Researcher: This site on an ABC transporter domain-containing protein mixes exposed hydrophobic side chains with polar and charged ones. How does a small helical binder cover the first kind while satisfying the second?

The target sequence: MNILTCEGVRKMYGSGNNQVAALDGIDLTVGKGEFVAVIGASGSGKSTLLHILGSVDKPTSGKVTIDGTDLSKLNQTQAAIFRRRKVGLVYQFYNLIPTLTVQKNILMPLALDKKKPNKEYFEKIVRSLGIAERLEALPNQLSGGQQQRVAIARSLIYRPALLLADEPTGNLDQKNSKEIIDMLKLSNRNLEQTIVLITHDEKVALEADRIITIEDGHIISDEKRR

The starting minibinder, 91 residues long: MSLMEIIRFLLSDDDAGIRNFGQILLDFEDLLEVLKEVEPSEELIEFIEEFMDMIYELVEEIEEYGSFDEEEFNSFIRKYDEIIREYIESR

Modeller: Every structure and binding effect here is computed, a presumably reasonable guess from a prediction model and not a measurement. The binder lays helices 1, 2 and 4 against the site. Mutations always belong to the binder, and each mutant is compared with the parent sequence, the best so far.

Researcher: What does I24F/D81E do?

Modeller: It is predicted to bind more weakly. In helix 2, I24 rests against target N95, which the larger phenylalanine only grazes. In helix 4, E81 keeps the aspartate's contacts with target I97 and P98. A poorer fit at 24 is plausible, though either mutation could be responsible.

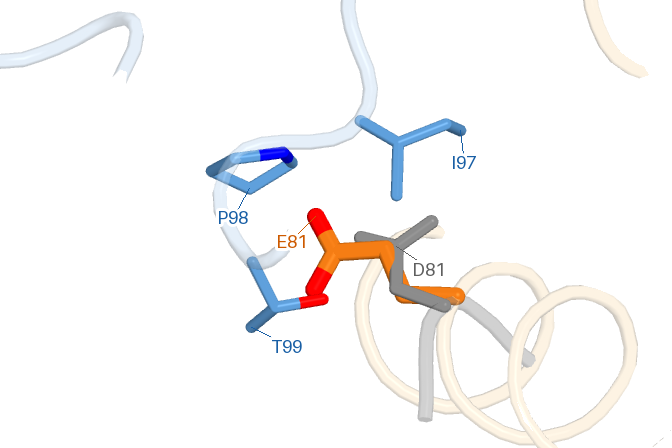
D81E beside target I97, P98 and T99, with the old side chain gray, the new one orange and target residues blue. Here and below, any dashes link polar atoms that lie close in one sampled model; only those that persist from model to model count as bonds in the text.

Researcher: And E33N/I88V?

Modeller: This mutant ranks worse. E33 in helix 2 hydrogen-bonds to target Q76 and T77, while the shorter asparagine bonds only to T77, so reach may matter. Position 88 hardly meets the target with either side chain.

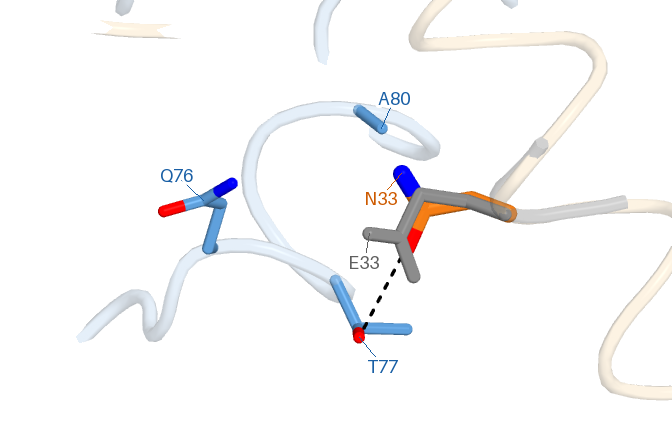
E33N with target Q76, T77 and A80.

Researcher: How about R19H/E89M?

Modeller: The pair is predicted to diminish binding. R19 in helix 2 only brushes target Q92, histidine settles against target Y91, and position 89 makes no lasting contact either way. These contacts don't explain the decline.

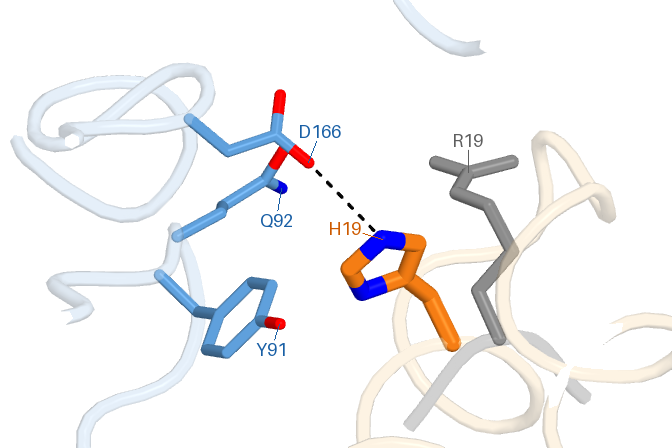
R19H near target Y91, Q92 and D166.

Researcher: What happens with A16P/L26Y?

Modeller: It is predicted to bind far worse. Both positions lie in helix 2. P16 still touches target F93, but proline can strain a helix. Y26 keeps leucine's contacts with target V56 and R83 and adds L89. Nearby, the binder's D30 switches its salt bridge from target R83 to R84, and E29 pairs with R83, suggesting that the bulky ring disturbs its neighbours.

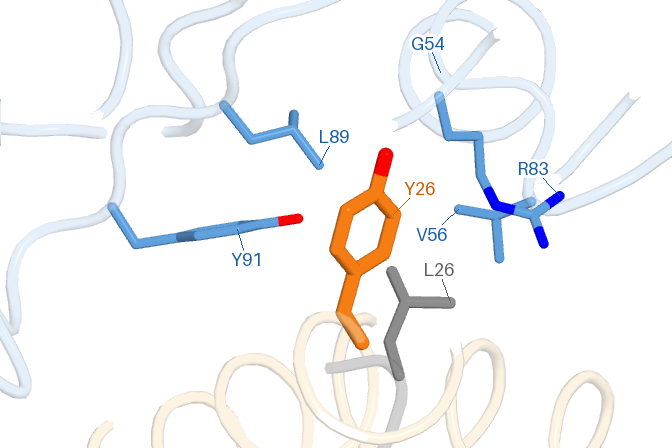
L26Y among target V56, R83, L89 and Y91.

Researcher: What about G17Q/V34I?

Modeller: It is predicted to bind more tightly and becomes the parent sequence. In helix 2, glutamine reaches target F93 where glycine has no stable contact, and isoleucine leans on target R84, which valine only skims. Both add contact surface, and replacing glycine may steady the helix, but their shares can't be separated.

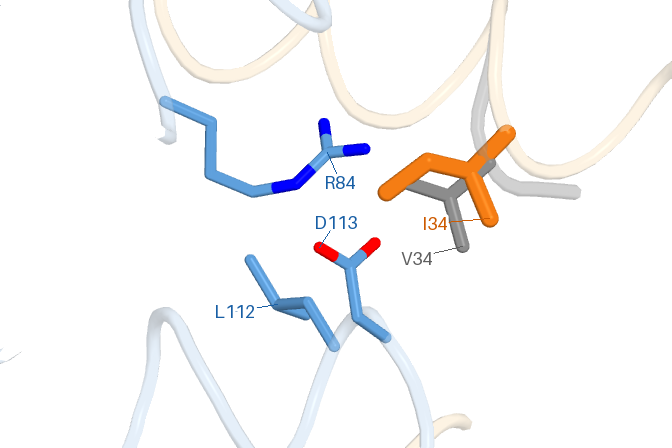
V34I beside target R84, L112 and D113.

Researcher: How does L26A/I84T fare?

Modeller: It ranks far worse. Alanine gives up leucine's contacts with target V56 and R83. In helix 4, threonine still touches target I97 but offers it less hydrocarbon, and the binder's Y80 loses contact with that residue. Both mutations plausibly weaken hydrophobic packing.

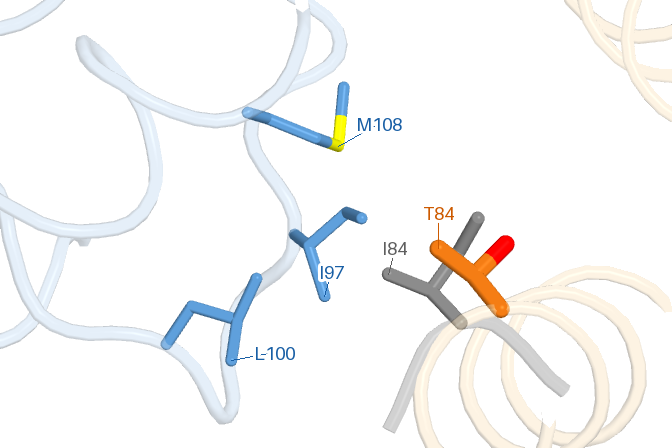
I84T with target I97, L100 and M108.

Researcher: And E29W/D30Q?

Modeller: By the model, it is much less likely to bind. Tryptophan trades E29's hydrogen bond with target Q76 for contact with Q76, A80 and R83. Neutral Q30 loses aspartate's salt bridge to target R83. Removing two helix 2 acids near the target's arginines may be costly, as may the added bulk.

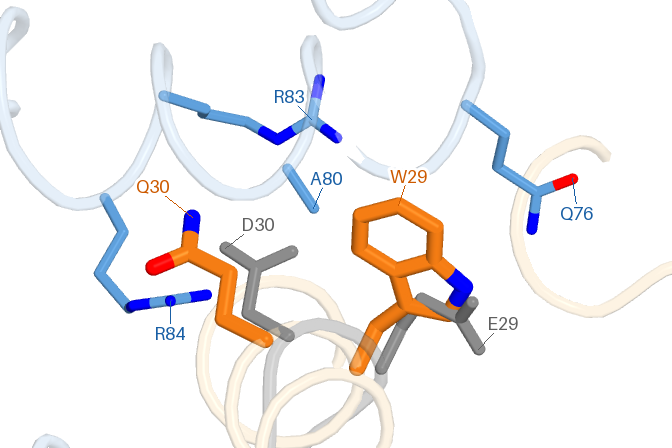
E29W/D30Q facing target Q76, A80, R83 and R84.

Researcher: What does R8I/Q23G give?

Modeller: Binding is predicted to be weaker. R8 in helix 1 forms a salt bridge with target D57 and a hydrogen bond to the backbone of target V56. Isoleucine touches D57 but can make neither bond. Glycine at 23 also loses contact with target Y91 and may loosen helix 2.

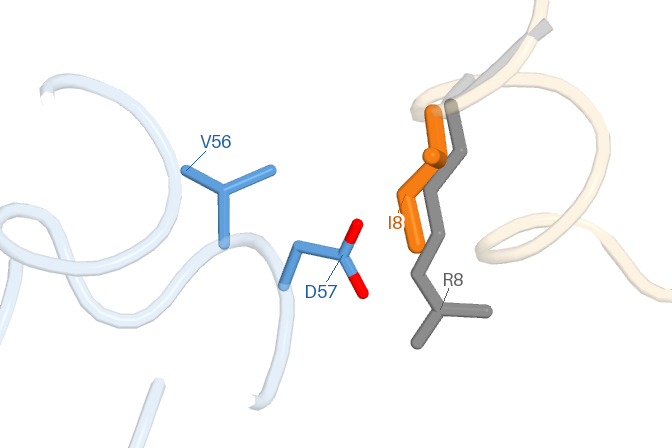
R8I next to target V56 and D57.

Researcher: How about I34E/R91Q?

Modeller: It ranks worse. E34 gains a salt bridge with target R84 but sits near the negative target D113, which may offset the gain. At the binder's C-terminus, glutamine removes a positive charge beside target K114 while keeping contact. The binder's R8 also loses its salt bridge, so the cause is uncertain.

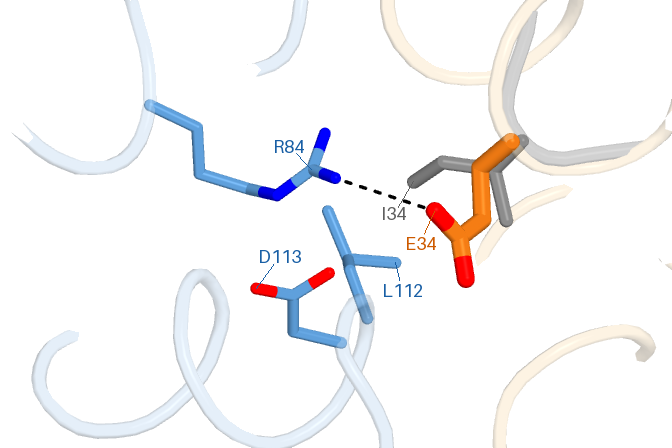
I34E with target R84, L112 and D113.

Researcher: And N20S/I34D?

Modeller: These are predicted to diminish binding sharply. In helix 2, S20 preserves asparagine's contact with target F93 and still hydrogen-bonds to target N95. D34, like glutamate, pairs with target R84 but approaches D113, and the binder's Y87 loses its bond to the backbone of target L112. I suspect position 34 suits a hydrophobic residue better than an acid, although neither acid appears alone.

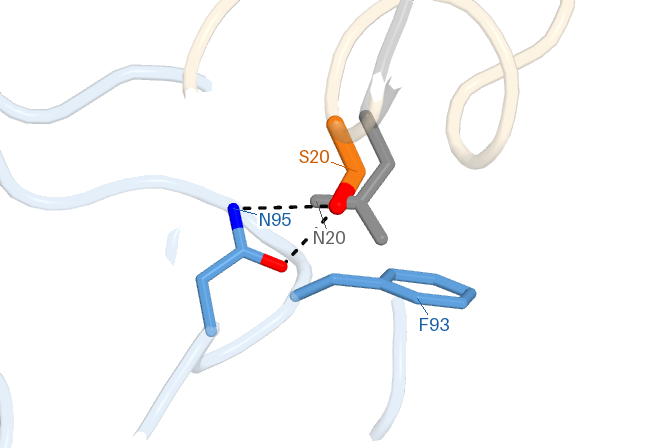
N20S beside target F93 and N95.

Researcher: What about L11H/R91V?

Modeller: The mutant is predicted to bind worse. In helix 1, histidine keeps leucine's contact with target H51 and adds V56, while V91 still touches target K114. The binder's R85 slips off target T99, but the contacts offer no clear explanation.

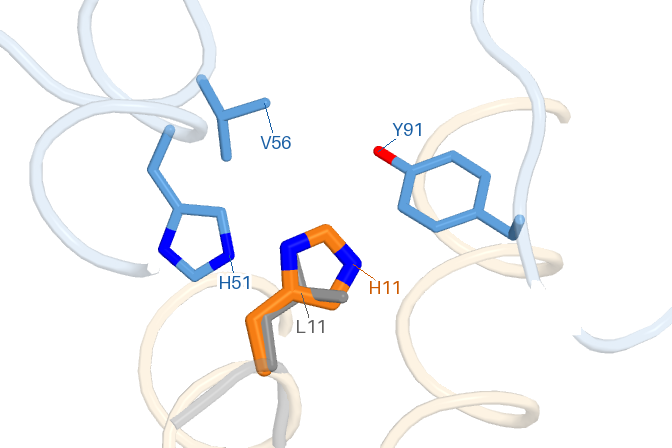
L11H near target H51, V56 and Y91.

Researcher: What happens with N20Y/L26A?

Modeller: It ranks worse. Tyrosine spreads across target Y91, F93 and Y94 and bonds to the backbone of N95, while alanine again leaves target V56 and R83. Both mutants carrying L26A decline, which points toward the missing leucine. The drop is smaller here, but that doesn't establish a benefit from tyrosine.

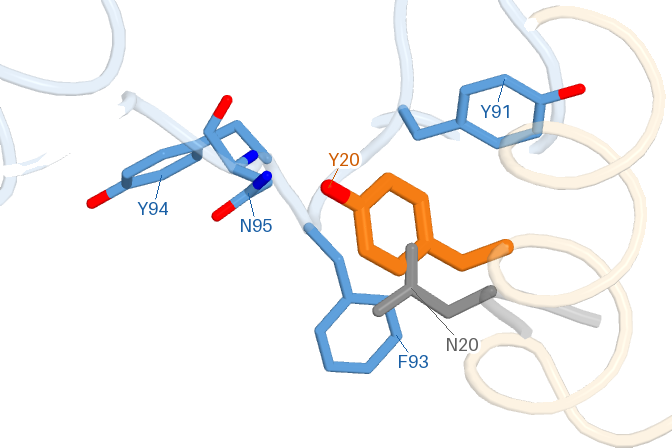
N20Y among target Y91, F93, Y94 and N95.

Researcher: How does S12R/E29Q fare?

Modeller: It is predicted to boost binding, so both mutations join the parent sequence. S12 in helix 1 scarcely reaches target H51, whereas the long arginine lies against target Y13, and arginine generally suits aromatic rings. Q29 drops glutamate's hydrogen bond to target Q76, so that bond appears dispensable, at least alongside R12.

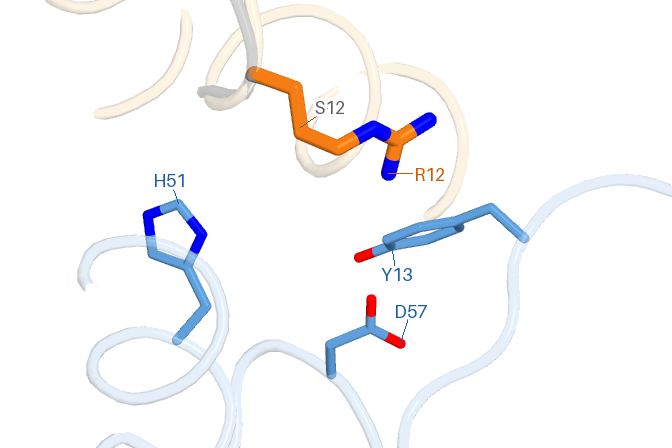
S12R with target Y13, H51 and D57.

Researcher: And Q23E/L26M?

Modeller: It ranks about the same, and the parent sequence stays. Methionine retains leucine's contacts with target V56 and R83, consistent with a preference for a medium-sized hydrophobic side chain. E23 still meets target Y91 but brings negative charge near target D166. Small effects could be cancelling.

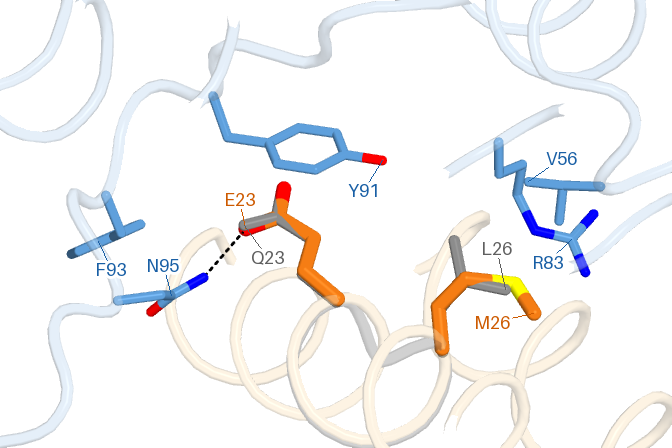
Q23E/L26M with target V56, R83, Y91, F93 and N95.

Researcher: What about D13S/R91Q?

Modeller: Predicted binding is essentially unchanged, so neither is kept. Loop position 13 has no persistent target contact with either residue. Q91 removes the like charge near target K114 but now only grazes it. This apparent tolerance hints that I34E is the costlier half of I34E/R91Q.

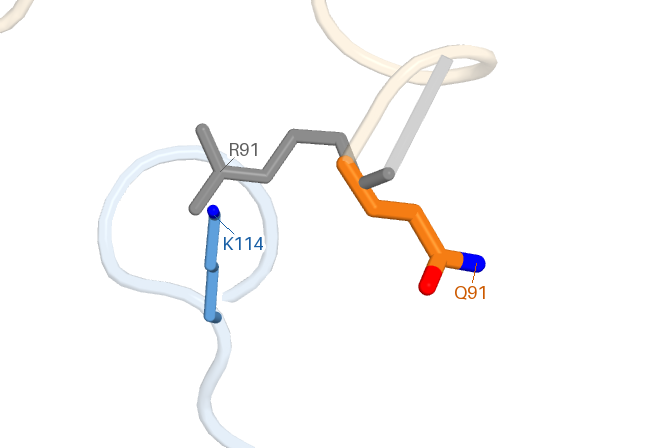
R91Q beside target K114.

Researcher: Which design is best overall?

Modeller: The one carrying S12R/G17Q/E29Q/V34I, which ranks better than the start and has a confidently predicted interface.

Its sequence: MSLMEIIRFLLRDDDAQIRNFGQILLDFQDLLEILKEVEPSEELIEFIEEFMDMIYELVEEIEEYGSFDEEEFNSFIRKYDEIIREYIESR

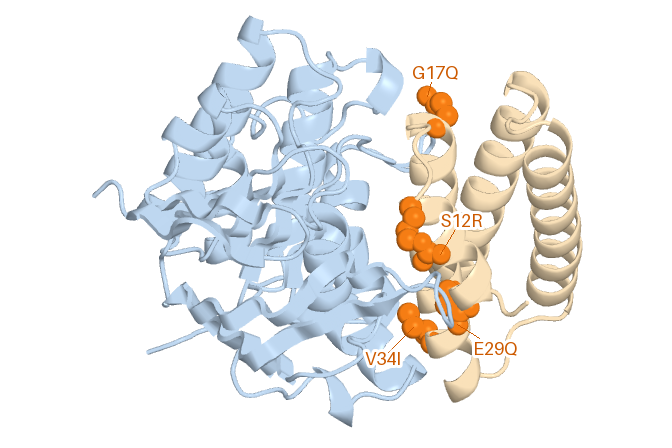
The whole final complex, target pale blue and binder pale orange, with side chains that differ from the start as orange spheres.

Researcher: So what does this target want from a binder?

Modeller: With mutations always paired, single-position preferences remain inferences. Along helix 2, the predictions favor leucine or methionine at 26 against target V56 and R83, and isoleucine at 34 against target R84 and L112. They also favor an acid at 30 for target R83, glutamate's reach at 33 for target Q76 and T77, and Q17 and N20 over target F93, with N20 bonding to N95.

In helix 1, they favor arginines at 8 and 12, facing target D57 and Y13. Helix 4 holds the other side, with Y80 and I84 on target I97, D81 and R85 bonding to target T99, and Y87 to the backbone of target L112.

The predictions argue against alanine or tyrosine at 26, acids at 34 beside target D113, and proline or glycine within helix 2.